The target was methylated-DNA--protein-cysteine methyltransferase, a DNA repair enzyme. Its binding site combined helices and loops, with exposed nonpolar side chains bordered by arginines. Every structure and binding effect described here was predicted, and none was measured.

Target sequence: MHPIMIKSKSYPMPAALRAPYTAQHRITSPLGEILLARTADGLAGLWFEGQKDHPGGLSAPWQADDPLLLQTERELDAFWRGEPTEFSAPLDLHGTAFQRAVWQALLTIPTGHTTSYRSIAERVGTLSACRAVGAAVGRNPVSIIVPCHRVIGSSGGLTGYAGGLERKVALLRLEGVLAV

Starting minibinder: SKEEKAEKALKKAEKILEKIENSKEQDEKLEQKFAMYVGEYIDLGGPGSKKLIKLVKKFFDTVEKKGWDKHEAFDILRDFVDDEELMKVLKQV

The two are predicted to dock like this:
Amino acid sequence: MHPIMIKSKSYPMPAALRAPYTAQHRITSPLGEILLARTADGLAGLWFEGQKDHPGGLSAPWQADDPLLLQTERELDAFWRGEPTEFSAPLDLHGTAFQRAVWQALLTIPTGHTTSYRSIAERVGTLSACRAVGAAVGRNPVSIIVPCHRVIGSSGGLTGYAGGLERKVALLRLEGVLAV
Amino acid sequence: SKEEKAEKALKKAEKILEKIENSKEQDEKLEQKFAMYVGEYIDLGGPGSKKLIKLVKKFFDTVEKKGWDKHEAFDILRDFVDDEELMKVLKQV
């Protein structure tokens, strides 16, 4: 029996959802509920409620008092207040080498700035694979902190966001990209 | 032509698979190159080619035979092939 997962009508879980999570916690935010998750090496998940690829819940313990998840919550609280906050929680990004290259490129986009999918494709050396870049951007496992909301279409269109376009607009407004 | 570009992508994928078959360790960058050319072929010629299906089957057979990580190999293909198109290919493998 070759790929059992394929014949059983289920896909293998994305690499990010197969990470060795050690703790998870739900927090509230102005944009709805957020699920936070970590591994031994760092923050590995941040998902808005209803977001594409949201795990629902992981097999890791629910630990509201985990020091890294508390740190992340405090940094997010400052972010929502519009404070000039750099996220300092260590990240543990689980994905393919291609996905991680794309997510690392996202991390270079400063607050208040945007870039295009084409520019990201150039940086990762795959101009002919803009669609693949878009897919990797959409599979970002750590929303907000890995700033996939800062990637827009070449003509300025918002195009899409795993957390919904309403959240993308809100994040860009908070960061001063979009006027009120 | 579109058909000529598609055939070139398939030939490049074949050459990369030969390198993968001769590799001692699972090389994610080689698998990524293979997946890129598979994705290019599908974009140009569609997922129904018997040559492509055979090639993708051979890729997964190689990963399995060598005891490598099949989930990682699947994820790399998924980077460059839409889930819908990939499932069309995999149902025939």
């Amino acid at each position: 029996m070759h790929p059992i997962m394929i014949k059983s009508k289920s896909y293998p879980m994305p690499a990010a959802l197969r990470a060795p999570y050690t703790a998870q916690h739900r927090i509230t935010s102005p944009l709805g509920e957020i699920l936070l998750a970590r591994t031994a090496d760092g923050l590995a998940g941040l998902w808005f409620e209803g977001q594409k690829d949201h795990p629902g819940g992981l097999s890791a313990p629910w630990q509201a008092d985990d020091p890294l998840l508390l740190q992340t919550e405090r940094e997010l609280d400052a972010f929502w207040r519009g404070e000039p906050t750099e996220f300092s929680a260590p990240l543990d990004l689980h994905g393919t080498a291609f996905q991680r290259a794309v997510w690392q490129a996202l991390l270079t986009i400063p607050t208040g700035h945007t870039t295009s999918y084409r520019s990201i494709a150039e940086r990762v050396g795959t101009l002919s694979a803009c669609r693949a870049v878009g897919a990797a951007v959409g599979r970002n496992p750590v929303s907000i902190i890995v700033p996939c909301h800062r990637v827009i279409g070449s003509s300025g269109g918002l195009t899409g966001y795993a957390g919904g376009l309403e959240r993308k607009v809100a994040l860009l407004r908070l960061e001063g990209v979009l006027a009120v | 032509s579109k058909e000529e570009k598609a055939e070139k992508a398939l030939k490049k994928a074949e050459k990369i698979l030969e390198k993968i078959e001769n590799s001692k360790e699972q090389d994610e960058k080689l698998e990524q190159k293979f997946a890129m050319y598979v994705g290019e072929y599908i974009d140009l010629g569609g997922p129904g080619s018997k040559k492509l299906i055979k090639l993708v089957k051979k890729f997964f057979d190689t990963v399995e035979k060598k005891g490598w990580d099949k989930h990682e190999a699947f994820d790399i293909l998924r980077d460059f092939v839409d889930d819908e198109e990939l499932m069309k290919v995999l149902k025939q493998v």

Initially, the binder's helix 4 lay across target P12, T96 and F98, and helix 2 reached A97, F98 and T126. Binder D75, D82 and D83 formed salt bridges with target R18, R131 and R139, respectively. Each design was compared with the working design, the best so far. All substitutions were in the binder.

## Design 1

Our model suggests that Q32D hindered recognition of the target. In helix 2, glutamine had rested against target F98, which aspartate only grazed. A shorter, charged side chain probably made a poorer partner for that aromatic ring.

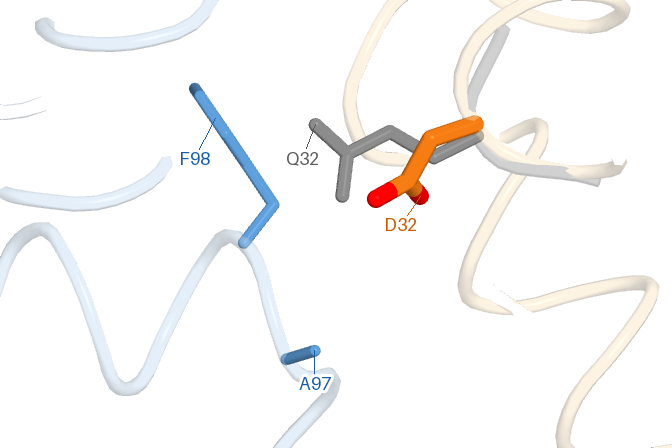
Q32D near target A97 and F98, with the old side chain gray, the new one orange and target residues blue. Here and below, any dashes link polar atoms that lie close in one sampled model; the text counts only contacts that most of the models share.

## Design 2

My guess is that Q32L, F80L and V81P greatly weakened binding. No reliable pose emerged. Binder Q32 and F80 had both touched target F98, while loop residue V81 had no stable contact. Proline might have strained the end of helix 4, but the three effects were inseparable.

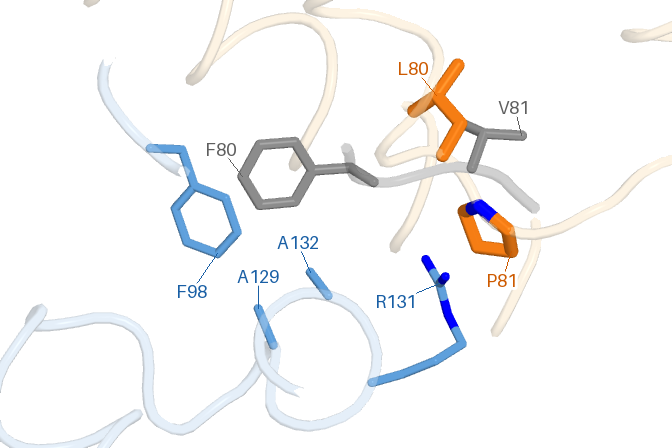
F80L and V81P overlaid on the earlier pose, near target F98, A129, R131 and A132.

## Design 3

With K57I and F80L, the binder's predicted hold loosened sharply. Again the pose was uncertain. K57, in helix 3, had made no lasting contact, whereas F80 had nestled against target F98, A129 and A132. That made the lost ring the likelier cause.

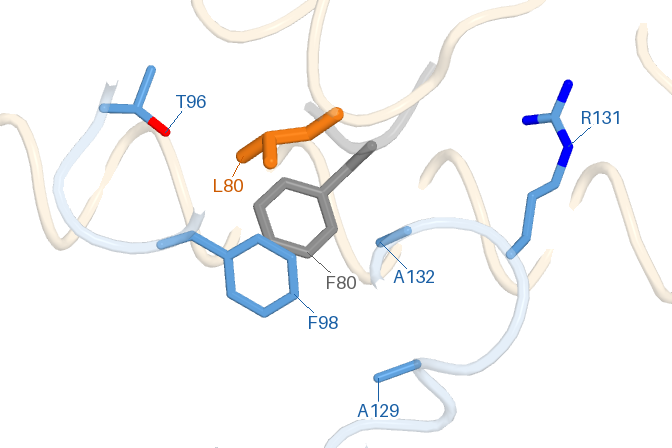
F80L near target F98, A129, R131 and A132.

## Design 4

The model suggests that E72Q enhanced recognition, and it entered the working design. The substitution removed a negative charge from helix 4, but neither side chain consistently touched the target, so contacts did not explain the gain.

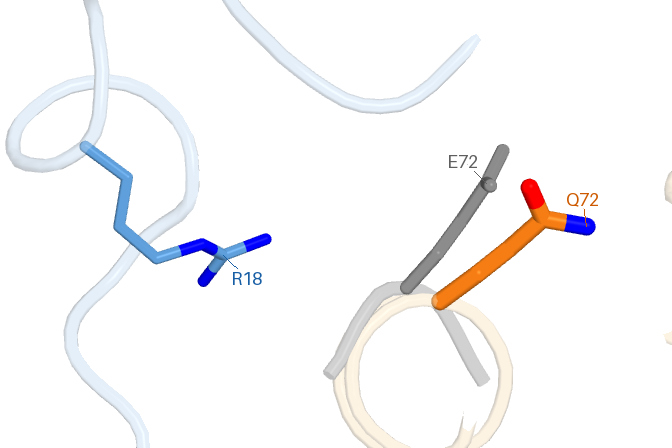
E72Q near target R18.

## Design 5

I expect that F74W, I76L and D82M weakened binding considerably. In helix 4, the larger tryptophan kept target P12 but traded I6 for Y11, and leucine still met T96. In the following loop, methionine touched A135 and gave up aspartate's salt bridge to R131, although binder E85 formed one instead. No single culprit stood out.

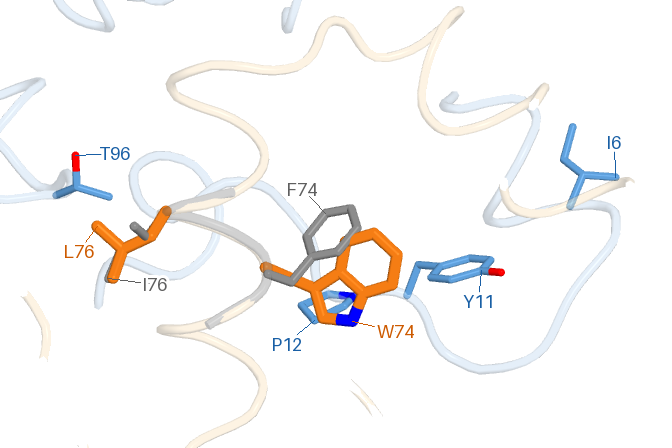
F74W and I76L near target I6, Y11, P12 and T96.

## Design 6

With R78M, D79L and V81I, the modelled hold became far looser. The binder could not be placed reliably. R78 had hydrogen-bonded to the backbone of target P12 and M13, and D79 to T96, while V81 had no regular partner. Nonpolar replacements could not supply those bonds, a plausible reason for the loss.

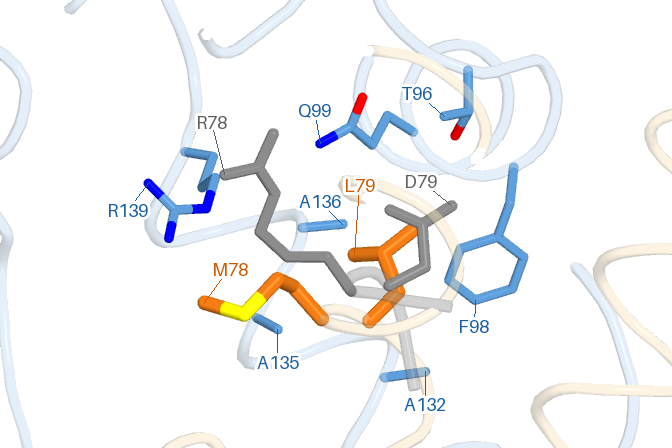
R78M and D79L near target T96, F98 and R139.

## Design 7

Our model suggests that H71Q and F80Y impaired recognition. Position 71, in helix 4, switched from target P12 to R18. Tyrosine kept phenylalanine's contacts with F98, A129 and A132, though its hydroxyl may have suited that nonpolar patch poorly. Either substitution could have been responsible.

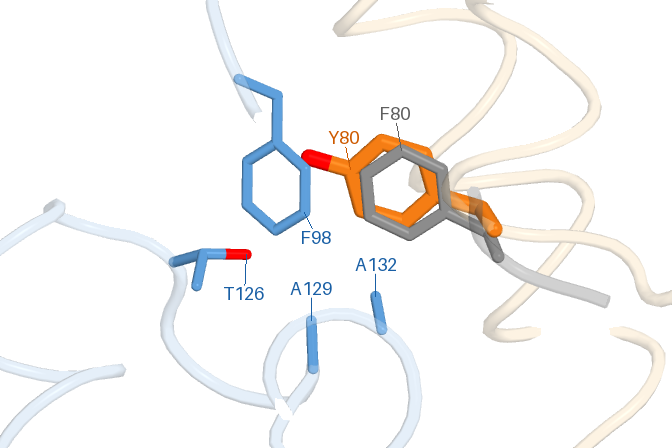
F80Y near target F98, A129 and A132.

## Design 8

My prediction is that W68Y and H71A strengthened binding, and both were carried forward. Loop position 68 made no stable contact before or after. Alanine preserved histidine's contact with target P12, and binder L90 gained one with Y11. A small side chain may have allowed a closer fit, though neither substitution was tried alone.

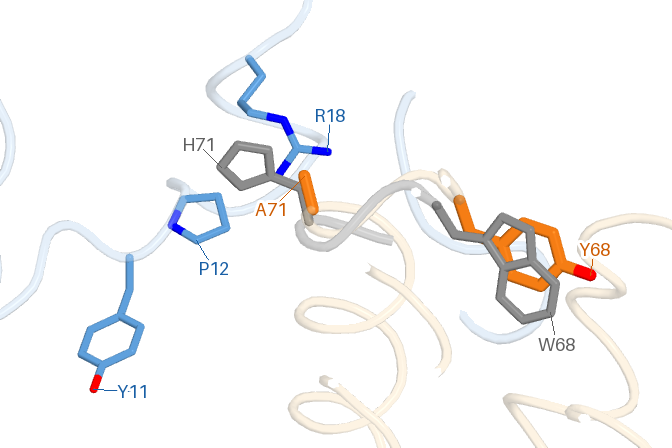
W68Y and H71A near target Y11, P12 and R18.

## Design 9

With K70E, the computed hold loosened. In helix 4, lysine had no lasting partner, and glutamate only brushed target M5, I6 and K7. The binder shifted, losing its E28 hydrogen bond to target A97 and its I76 contact with T96. Those losses apparently outweighed new contacts with target P3 and Y11.

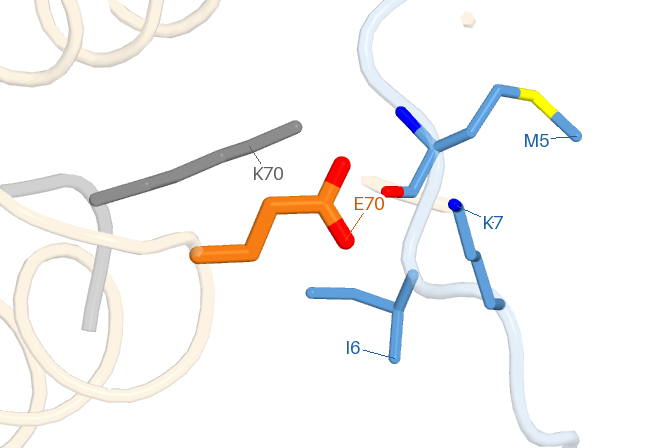
K70E near target M5, I6 and K7.

## Design 10

The model suggests that E28D, A71L and R78I severely hindered recognition. The shorter aspartate in helix 2 no longer reached target A97. Leucine still touched P12, but isoleucine lacked arginine's hydrogen bond to that residue's backbone. The pose shifted, perhaps because two backbone anchors had gone together.

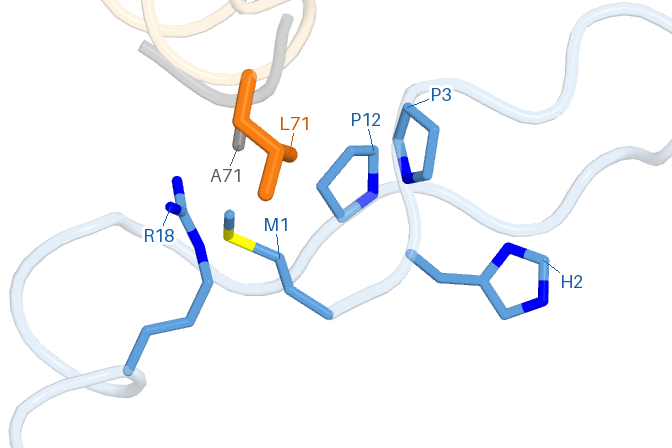
A71L near target P12 and R18.

## Design 11

My guess is that K70E, I76V and E85D strengthened binding, and all three joined the working design. E70 now lay against target I4, valine kept isoleucine's T96 contact, and position 85, in helix 5, remained without a partner. Binder F60 and F74 gained contacts with target I6, and E64 formed a salt bridge with K7. Since K70E alone had fared worse, the gain apparently depended on one or both of its companions.

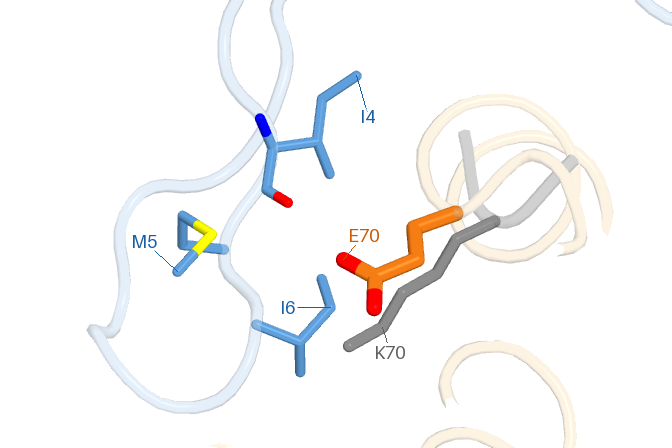
K70E near target I4, M5 and I6.

## Design 12

With F74Y, the predicted hold slackened. Phenylalanine had touched target I6, Y11 and P12, whereas tyrosine touched M5 and P12. Binder E64 also lost target K7, and V76 lost T96. The added hydroxyl may have made the ring too long or too polar for this spot.

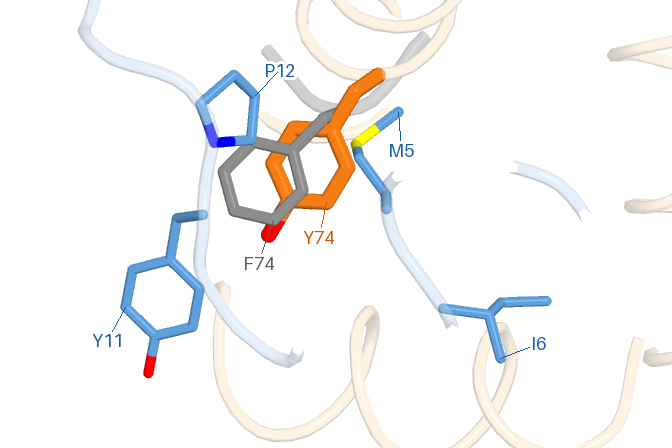
F74Y near target M5, I6, Y11 and P12.

## Design 13

Our model suggests that E4K, K50E and V76I strongly hindered recognition. The charge reversals, in helices 1 and 3, made no stable target contacts. The restored isoleucine only skimmed target T96, and helix 3 lost its contacts with I6 and K7. Extra bulk at 76 might have disturbed the fit, but the charges could also have mattered.

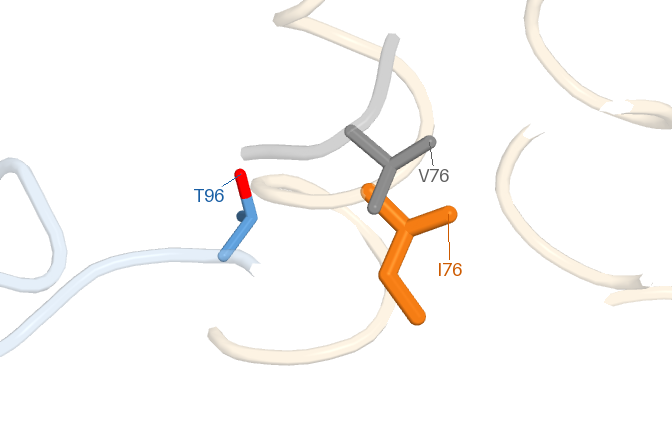
V76I near target T96.

## Design 14

I expect that F80Y and K91L greatly weakened binding. Tyrosine kept target A132 but lost F98 and the backbone hydrogen bond to R131. In helix 5, lysine had grazed target K9, while leucine settled against I6. Binder F60 and F74 both lost I6, suggesting that the new nonpolar contact came at the expense of existing ones.

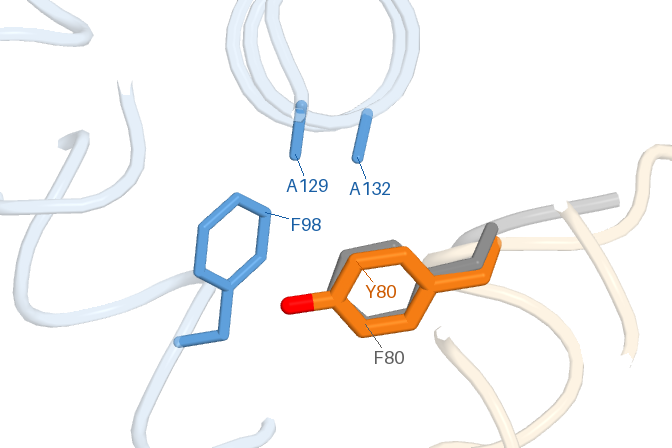
F80Y near target F98, A129 and A132.

## Design 15

With D43E, F74Y and V76L, the modelled hold loosened. Glutamate preserved the salt bridge from helix 2 to target R131. Tyrosine again exchanged I6 for M5, and leucine scarcely met T96. The ring's behavior echoed design 12, so F74Y probably contributed.

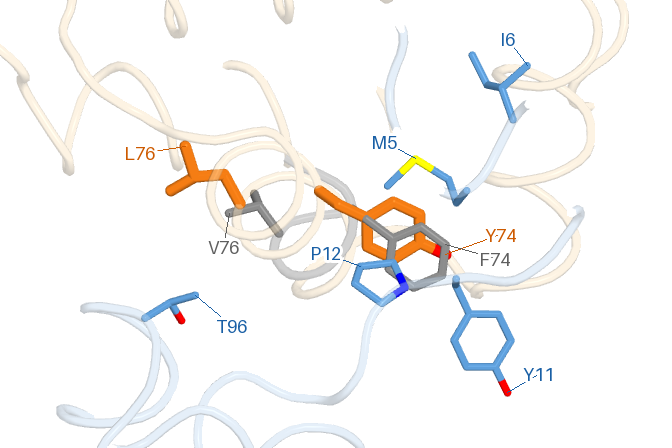
F74Y and V76L near target M5, I6, Y11, P12 and T96.

## Design 16

The model suggests that E70K, F80L and M87H badly impaired recognition. Lysine lost the contact with target I4. Leucine retained F98 and A132, but not the backbone bond to R131. In helix 5, histidine hydrogen-bonded to Y11, where methionine had simply rested. That bond apparently did not offset the losses, which included contacts with target I6 and K7.

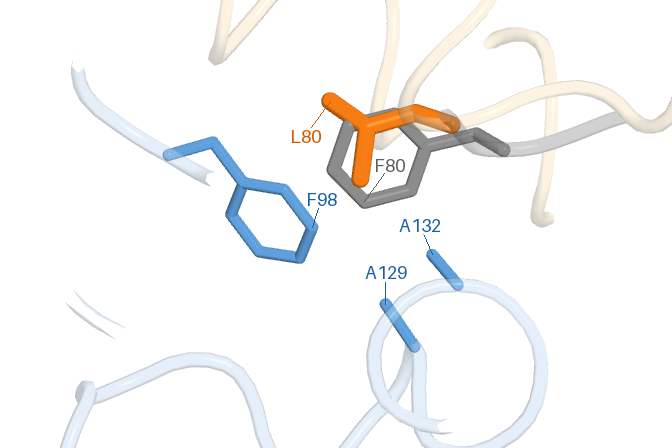
F80L near target F98, A129 and A132.

## Design 17

My guess is that G39W and R78L weakened binding drastically. The binder adopted a different pose. Glycine in helix 2 had grazed target R131, whereas tryptophan grazed Y11, and leucine lost arginine's hydrogen bond to the P12 backbone. The added bulk, the missing bond or both could have moved the binder.

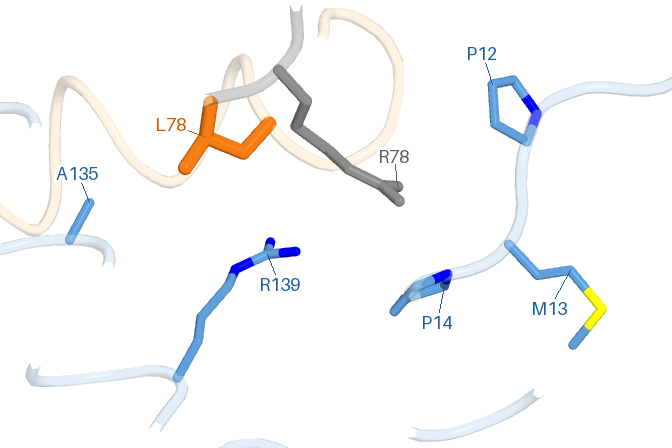
R78L near target P12, M13 and R139.

## What the predictions favor

Design 11 was the best overall, carrying W68Y, K70E, H71A, E72Q, I76V and E85D. Its predicted binding was far better than the starting design's, and its interface was modelled with confidence.

Final sequence: SKEEKAEKALKKAEKILEKIENSKEQDEKLEQKFAMYVGEYIDLGGPGSKKLIKLVKKFFDTVEKKGYDEAQAFDVLRDFVDDEDLMKVLKQV

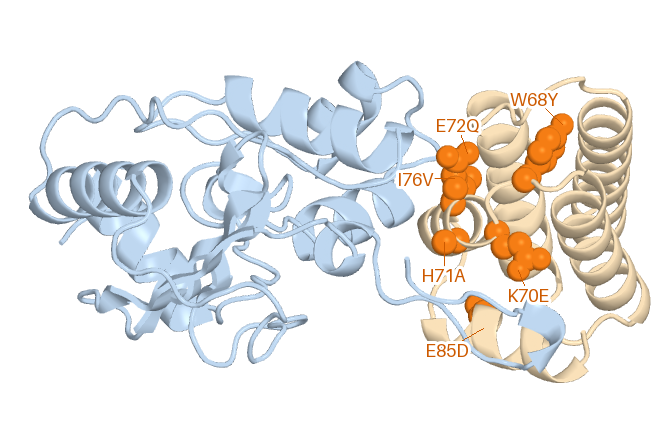
The final complex, with the target pale blue, the binder pale orange and side chains that differ from the start as orange spheres.

The predictions favored a helix 4 with phenylalanine at 74, against target I6, Y11 and P12, and at 80, against F98 and A132. Small side chains at 71 and 76, facing P12 and T96, and glutamate at 70 arrived in improving combinations. Neutral glutamine at 72 helped on its own.

Polar residues supplied the anchors: binder R78 and E28 bonded to the backbone of target P12 and A97, and D79 to T96. Acidic D43, D75 and D83 paired with target R131, R18 and R139. Helix 3 added F60 against target I6, and D61 and E64 against K7.

The predictions disfavored aspartate at 32 and tyrosine at 74. Every design that replaced F80 or R78 also fared worse, although neither was changed alone. Even beside the like charges of target R18 and R139, the models preferred keeping that arginine to making the position nonpolar.